An aspartate on one helix of the target, a yeast prefoldin subunit 1, takes hydrogen bonds from three consecutive residues of the starting nanobody. None of these binders has been made or assayed, so every structure and outcome is a prediction.

Target: MSMNPEALQKLLIEMDNQLNVSRAELSMCNLQLDRVNTNLNLIHLTTKSLNKLCNTKDNEAVWQGIGKAFVKNDVNSYLKEMSQDEKEFSESKENLNKKKNYLETTLDKTLENMTQIVGNVKK

Starting nanobody: EVQLVESGGGVVQPGGSLRLSCAASGFTLGDHFMYWYRQAAGIERELIASITRRGYTSYVDSVKGRFTISRDNSENTMYLQMNSLRAEDTGLYYCAKLISEDFSVLDQLLTGDLVWGQGTLVTVSS

Modelled complex:
């Protein structure tokens, strides 16, 4: 039993709204993933440089960037802080990738349903 | 400049096969939802198939199981493989793209306010 025309139009409009919302959320999700990946890459490079260039056995003093400023810290405290930051960014990345997959699946399913309805309407 | 060019149409007997091409320029085809439409004489263009950015395909009931969309992102080209062709498949075949994904997808699909190619003619006759 097919829906009445008014109910069918309302369903299509709801699908269209879902596409728009999901597409906007996906765009934001991709921007957040780019930010997280940039921070992870910086952490990796900084950790490698500190281990290569500094005397971790003597806990050498280094300058740590904290945004628009630098503070003096010992190398082992700096490495520990970066390890914790890496864990936090990695957890965020995992959650963002799950959200990305959900949004992409939602887009695909909504488009499939919309194509079926729009294309199968008989005159 | 965004452009779509269809090719591969021709005359074929019932039960035959054709492969249509849609060459895209001015944008990356694999980054967009893409559509196939067809138009029989005296009828409005009808949506028959779609492909998502992830490559998932959808088909209307009249072509499901007989038509297959594919694409080659290195060639920036989408294809429509048409098998088991019937006389009712005769018509002008178009590929299409949304003008903008920032606007209503439904409105663009229903009004036909899309980026169109020129079409390629498919004739199925004995």
């Amino acid at each position: 039993m097919s829906m009445n025309p008014e109910a069918l139009q309302k369903l299509l409009i709801e699908m269209d709204n879902q596409l728009n919302v999901s597409r906007a959320e996906l765009s934001m999700c991709n921007l957040q993933l780019d930010r997280v990946n940039t921070n992870l890459n910086l952490i990796h490079l900084t950790t490698k440089s500190l281990n290569k260039l500094c005397n971790t056995k003597d806990n050498e003093a280094v300058w740590q960037g904290i945004g628009k400023a630098f503070v003096k810290n010992d190398v082992n405290s700096y490495l520990k802080e970066m390890s914790q930051d890496e864990k936090e960014f990695s957890e965020s990345k995992e959650n963002l990738n799950k959200k990305k997959n959900y949004l992409e699946t939602t887009l695909d399913k909504t488009l499939e349903n919309m194509t079926q309805i729009v294309g199968n309407v008989k005159k | 400049e965004v452009q779509l060019v269809e090719s591969g149409g021709g005359v074929v007997q019932p039960g035959g096969s054709l492969r249509l091409s849609c060459a895209a320029s001015g944008f990356t085809l694999g980054d967009h939802f893409m559509y196939w439409y067809r138009q029989a004489a005296g009828i409005e263009r009808e949506l028959i198939a779609s492909i998502t950015r992830r490559g998932y395909t959808s088909y209307v009931d009249s072509v499901k199981g007989r038509f297959t969309i594919s694409r080659d992102n290195s060639e920036n080209t989408m294809y429509l493989q048409m098998n088991s062709l019937r006389a009712e498949d005769t018509g002008l075949y178009y590929c299409a793209k949304l003008i903008s994904e920032d606007f209503s997808v439904l409105d663009q699909l229903l009004t036909g306010d899309l980026v169109w190619g020129q079409g390629t003619l498919v004739t199925v006759s004995s």

Numbering runs sequentially along each chain, with no antibody scheme. That aspartate is target Asp16, held by the binder's CDR3 loop, while CDR2 and the nearby framework follow a second helical stretch, from target Glu104 to Asn120. Each step mutates the reference, meaning the best design so far.

## Step 1: Arg54→Gln

Binder Arg54, in CDR2, forms salt bridges with target Glu104 and Asp108. The prediction flags Arg54→Gln as probably looser than the reference. Glutamine still touches both acids and hydrogen bonds to Asp108 through its backbone, but the loss of charge pairing likely outweighs this.

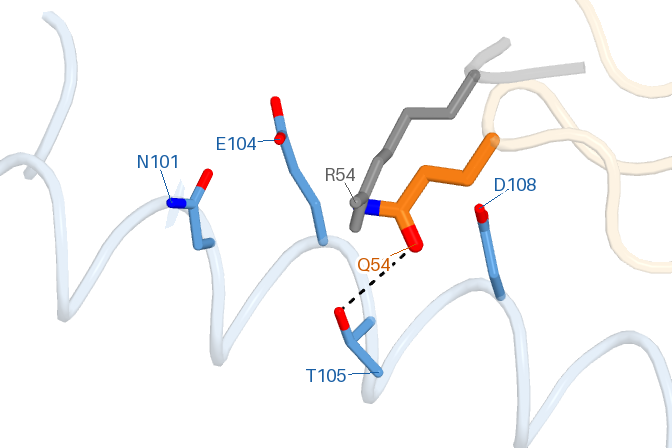
Arg54→Gln, with the old side chain gray, the new one orange, and target Asn101, Glu104, Thr105 and Asp108 blue. These views use one predicted model apiece and draw its polar contacts as dashes; the text goes by what most predictions agree on, which may be fewer bonds.

## Step 2: Thr52→Asn + Val105→Lys

Binder Thr52, in CDR2, hydrogen bonds to target Asp108 and touches Leu111. Binder Val105, in CDR3, rests on target Leu19 while its backbone bonds to Asp16. The modelled interface is likely far worse than that of the reference. No reliable pose emerges, and neither mutation can be blamed separately.

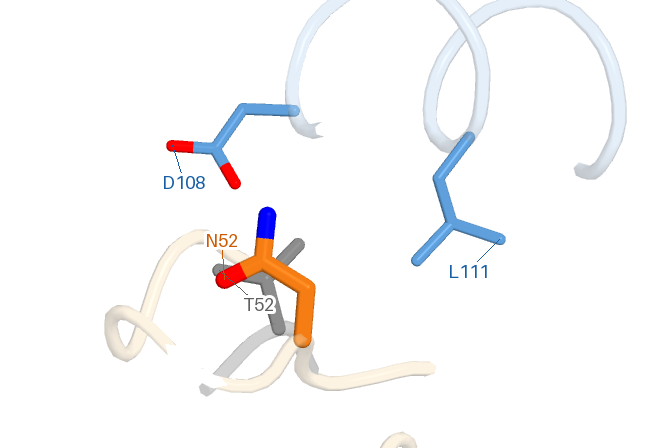
Thr52→Asn, overlaid on the earlier pose, beside target Asp108 and Leu111.

## Step 3: Arg54→Asn

A short, neutral amide replaces the binder arginine that pairs with target Glu104 and Asp108. The predicted effect on binding is negative. The variant's placement is uncertain, but as with glutamine, the missing positive charge is a plausible cause.

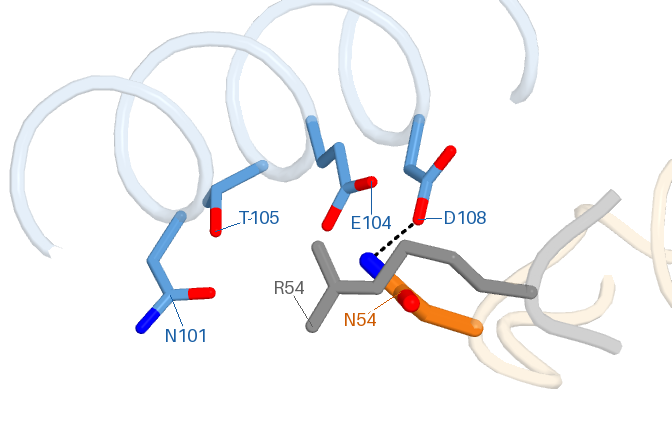
Arg54→Asn near target Glu104 and Asp108.

## Step 4: Thr52→Phe + Leu110→Phe

Aromatic rings replace binder Thr52, which contacts target Asp108 and Leu111, and CDR3's Leu110, which lies against target Val118. The pair is flagged in prediction as probably looser than the reference. There is no dependable structure to inspect, though either ring might crowd the helix.

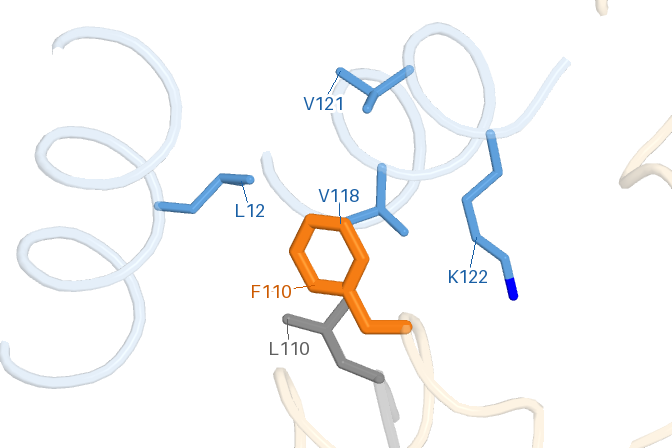
Leu110→Phe with target Leu12, Val118, Val121 and Lys122.

## Step 5: Thr52→Arg + Val105→Arg

Binder Thr52, bonded to target Asp108, and binder Val105, against target Leu19, both become arginine. The computed interface is likely much poorer than the reference's, and no pose can be trusted. Although each position has a target acid nearby, each also touches a leucine, which may suit a long, charged side chain badly.

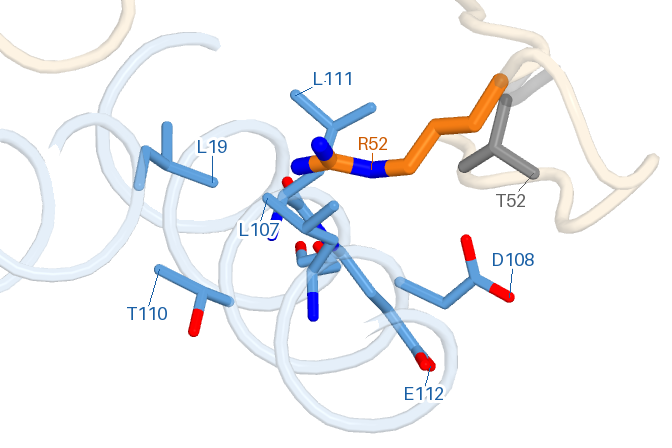
Thr52→Arg, placed on the earlier pose, near target Asp108, Leu111 and Glu112.

## Step 6: Arg54→His + Val105→Arg

These mutations replace the binder's salt-bridge partner for target Glu104 and Asp108 and its contact with target Leu19. The expected effect on binding is strongly negative. The geometry is unresolved. Histidine is mostly uncharged at neutral pH and arginine brings charge to a nonpolar spot, so both could contribute.

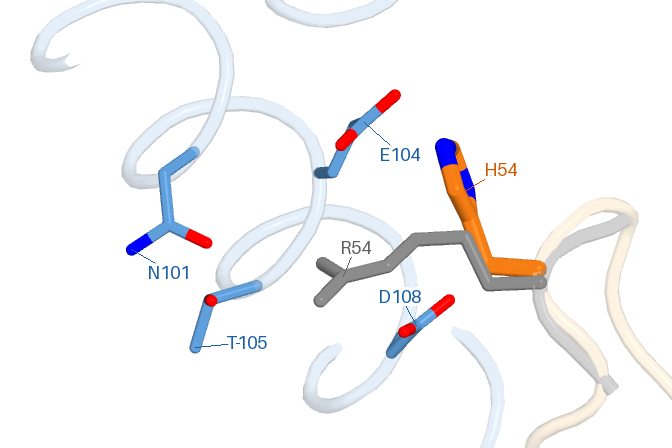
Arg54→His, overlaid on the earlier pose, near target Glu104 and Asp108.

## Step 7: Tyr59→Lys

Binder Tyr59, in CDR2, hydrogen bonds to target Gln116 through its backbone. The prediction marks Tyr59→Lys as probably tighter, and it replaces the starting design as the reference. Lysine makes the same backbone bond, so the contacts do not explain the gain.

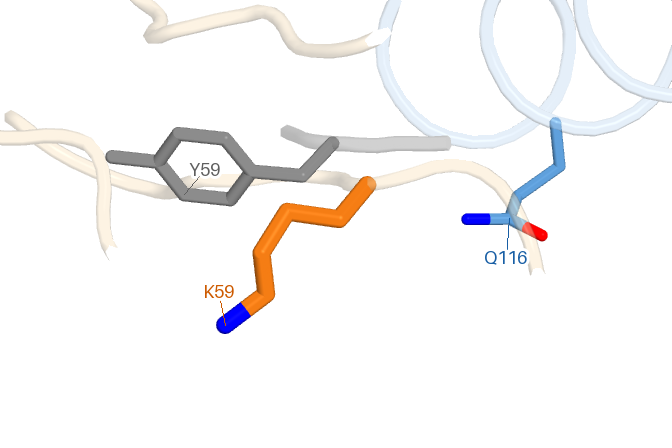
Tyr59→Lys beside target Gln116.

## Step 8: Val105→Ile

Binder Val105, which meets target Asp16 and Leu19, grows by one carbon. The predicted interface is likely about equal to that of the reference, so valine stays. Isoleucine keeps both contacts and also reaches target Arg23 and Leu111. There seems to be room for a slightly larger branched hydrocarbon, but touching more residues brings no evident benefit.

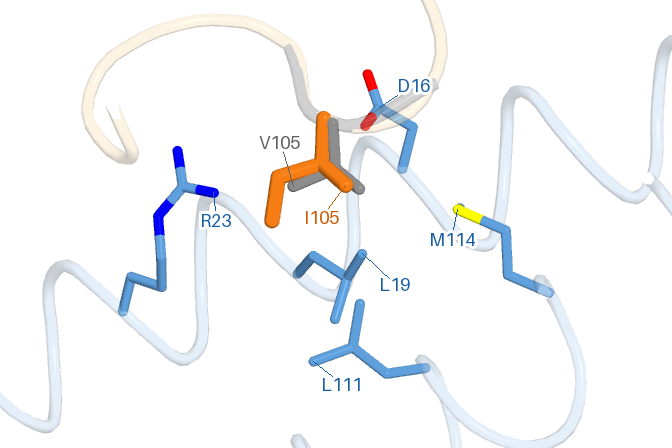
Val105→Ile among target Asp16, Leu19, Arg23 and Leu111.

## Step 9: Thr52→Val + Tyr56→Gly

In the binder's CDR2, Thr52 and Tyr56 both lean on target Asp108, and the threonine hydrogen bonds to it. The predicted effect on binding is positive, and both mutations join the reference.

Val52 gives up the hydrogen bond but sits against target Asp108 and Leu111, while Gly56 only grazes target Glu112. Valine has threonine's shape with a methyl in place of the hydroxyl, which may suit the leucine. Glycine may let the loop settle more easily. This step alone cannot divide the credit.

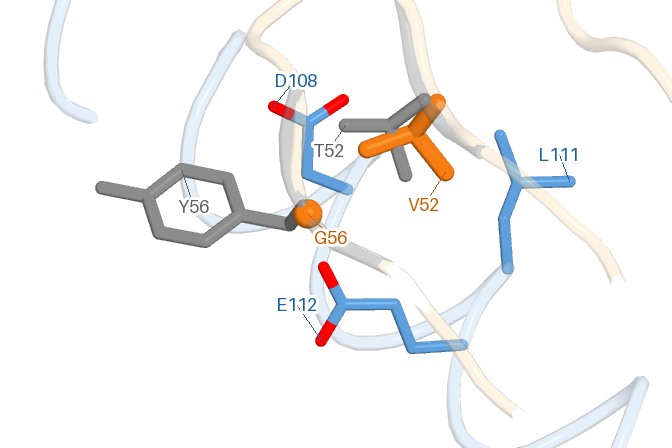
Thr52→Val + Tyr56→Gly with target Asp108, Leu111 and Glu112.

## Step 10: Gly56→Tyr

Binder Gly56, scarcely in contact with target Glu112, reverts to tyrosine while Val52 remains. This is flagged in prediction as probably far looser than the reference, with no reliable pose. The reversal isolates position 56: alongside Val52, glycine matters despite touching so little, perhaps because it avoids crowding or permits a backbone turn that tyrosine strains.

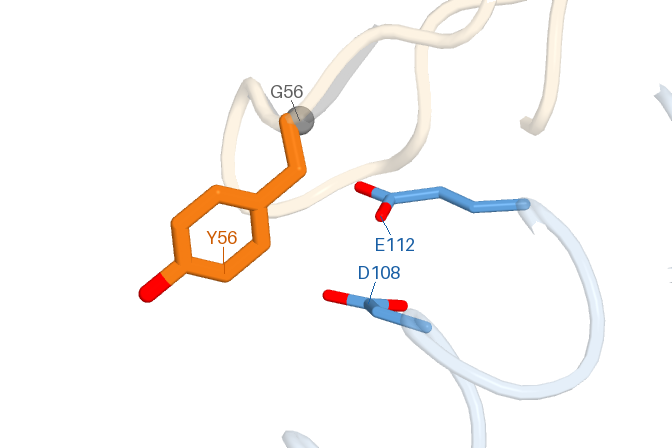
Gly56→Tyr near target Asp108 and Glu112.

## Step 11: Ser104→Arg

Binder Ser104, in CDR3, hydrogen bonds to target Asp16. With arginine, the modelled interface is likely worse than the reference's. The new residue only brushes Asp16. Target Arg23 gains a contact with binder Phe33 and a salt bridge with binder Asp102, but these apparently fail to repay the lost serine bond.

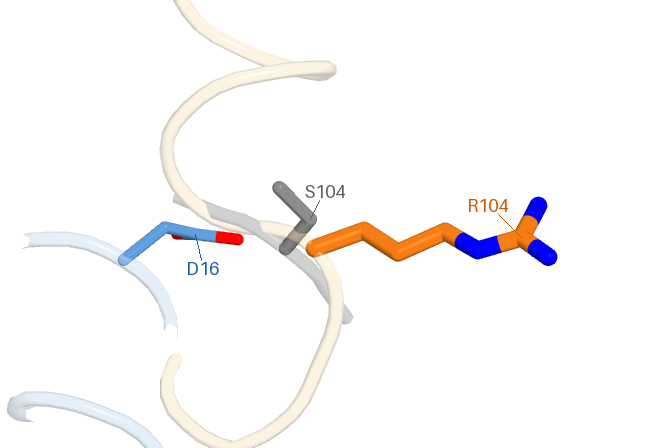
Ser104→Arg beside target Asp16.

## Step 12: Val105→His

Binder Val105 now nestles against target Leu19 and Leu111, its backbone still bonded to Asp16. The computed effect of histidine on binding is strongly negative. The binder cannot be placed with confidence; a polar ring probably fits poorly between two leucines.

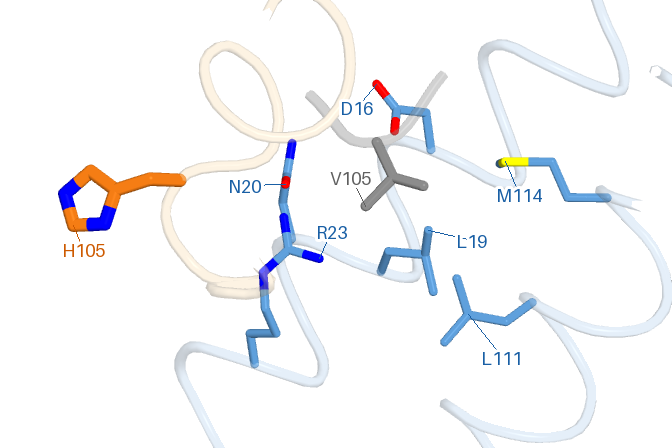
Val105→His, set on the earlier pose, among target Asp16, Leu19 and Leu111.

## Step 13: Val105→Ala

Alanine trims the binder side chain that touches target Leu19 and Leu111. The prediction flags it as probably much looser than the reference.

The backbone bond to target Asp16 survives, but both leucine contacts vanish. Binder Val52 also loses target Leu111, and binder Leu109 loses target Met114, although binder Leu47 gains target Gly119. Valine's bulk seems to fill the space between the helices and support the packing around it.

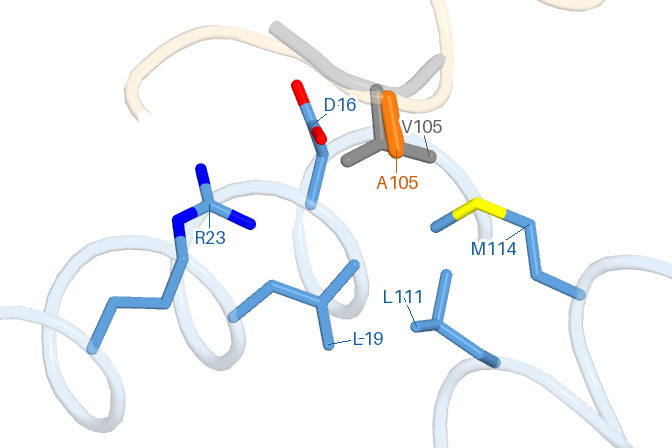
Val105→Ala with target Asp16, Leu19, Leu111 and Met114.

## Step 14: Ser104→Lys

Lysine replaces the binder serine that bonds to target Asp16. The predicted interface is likely poorer than that of the reference. Lysine hardly meets the aspartate, binder Val105 loses its backbone bond to it, and binder Leu106 parts from target Ile13. As with arginine, an opposite charge seems no substitute for a short, well-placed hydrogen bond donor.

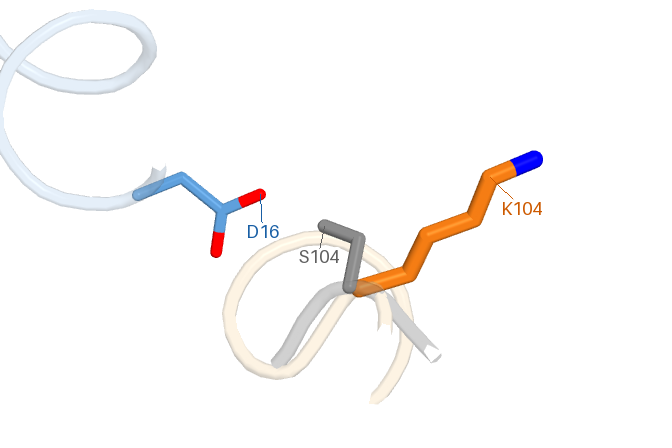
Ser104→Lys beside target Asp16.

## Step 15: Val105→Lys

Lysine alone now replaces the binder valine lying against target Leu19 and Leu111. The expected effect on binding is strongly negative, and no credible pose results. Burying a charge among leucines is the likely cost, which may also account for step 2 without clearing Thr52→Asn.

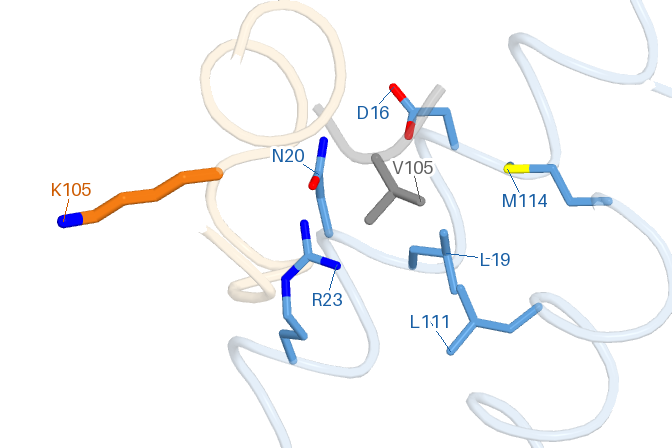
Val105→Lys, overlaid on the earlier pose, among target Asp16, Leu19 and Leu111.

## Step 16: Thr57→Asn + Val105→Asn

Binder Thr57, in CDR2, just skims target Glu112, whereas binder Val105 contacts target Leu19 and Leu111. The prediction marks the pair as probably far looser than the reference. The new contacts are uncertain. Earlier steps make a polar amide at position 105 the likelier cause, but Thr57→Asn is not tested alone.

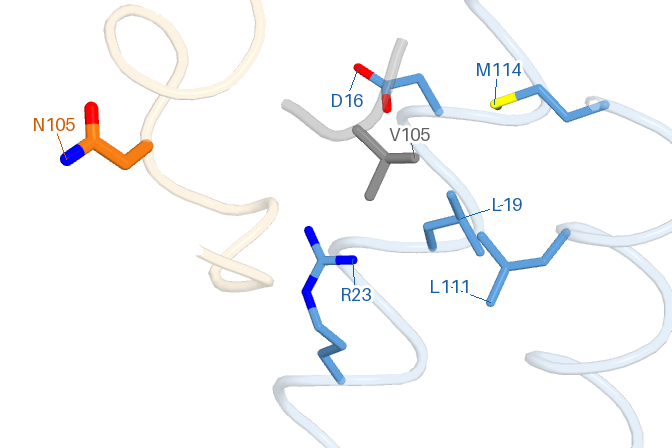
Val105→Asn, placed on the earlier pose, near target Leu19, Leu111 and Met114.

## Step 17: Glu101→Asn

Binder Glu101, in CDR3, uses its backbone to hydrogen bond to target Arg23. With asparagine, the computed interface is likely worse than the reference's. That bond persists, while binder Leu110 loses contact with target Val118. Removing a negative charge near the arginine may matter, though glutamate shows no salt bridge to it.

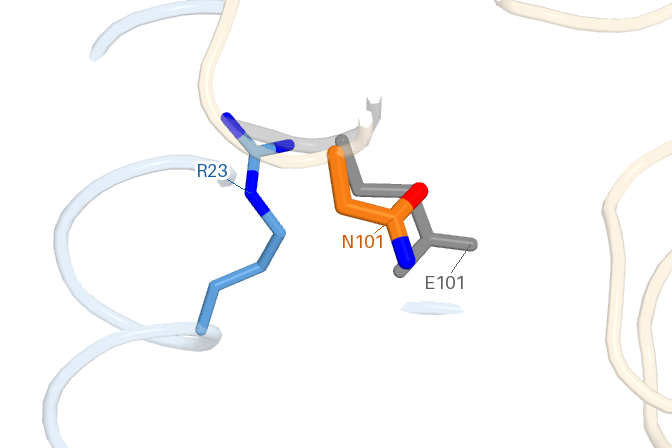
Glu101→Asn beside target Arg23.

## Step 18: Phe33→Val

Binder Phe33, in CDR1, rests on target Leu111. The predicted effect of valine on binding is positive, and it enters the reference. Val33 keeps the leucine contact, while binder Leu47 gains target Gly119 and binder Val52 gains target Glu112. The smaller side chain may let the nanobody sit closer along the helix.

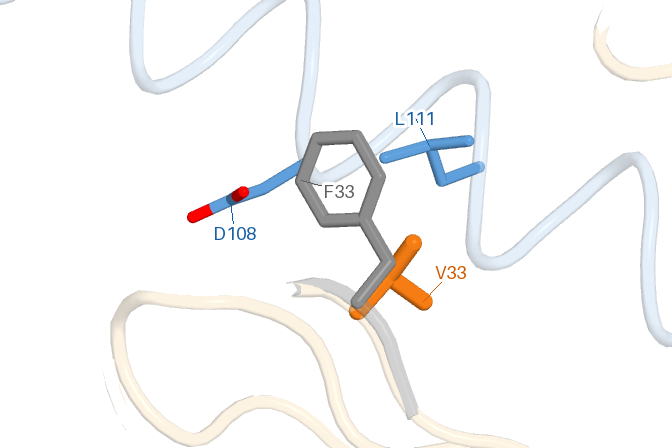
Phe33→Val with target Asp108 and Leu111.

## The resulting design

The best design overall carries Phe33→Val + Thr52→Val + Tyr56→Gly + Tyr59→Lys. It is predicted to bind far better than the start, with a confidently modelled interface.

Final nanobody: EVQLVESGGGVVQPGGSLRLSCAASGFTLGDHVMYWYRQAAGIERELIASIVRRGGTSKVDSVKGRFTISRDNSENTMYLQMNSLRAEDTGLYYCAKLISEDFSVLDQLLTGDLVWGQGTLVTVSS

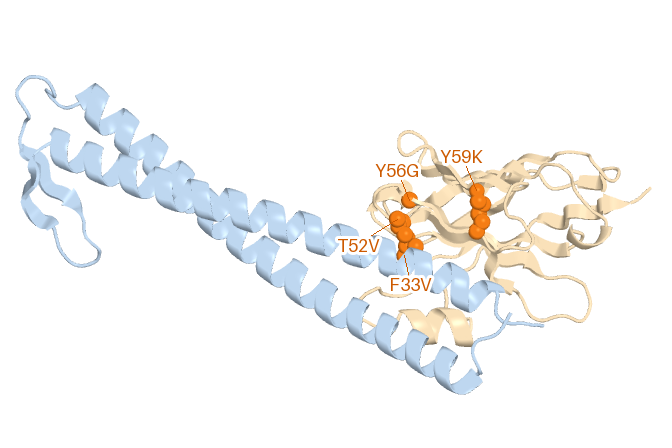
The final complex, with the target pale blue, the binder pale orange and side chains that differ from the start as orange spheres.

The predictions favor a CDR3 that holds target Asp16 with a small hydroxyl at binder position 104 and the backbones of 105 and 106. Position 105 does best with a branched hydrocarbon, valine or isoleucine, against target Leu19 and Leu111. Binder leucines 106, 109 and 110 extend this nonpolar surface over target Leu12, Ile13, Met114 and Val118, and glutamate is preferred to asparagine at binder position 101, near target Arg23.

Along the other helix, they favor binder Arg54 facing target Glu104, a compact valine at binder position 33, and Val52 together with Gly56. Lysine is preferred to tyrosine at 59 for reasons that remain unclear. Binder Ser50, Ser58 and Asp61 supply hydrogen bonds to target Thr115, Gln116 and Asn120, though no step varies them.

The predictions argue against neutral replacements for binder Arg54, tyrosine at 56 alongside Val52, long basic side chains at 104, and anything tiny, polar or charged at 105.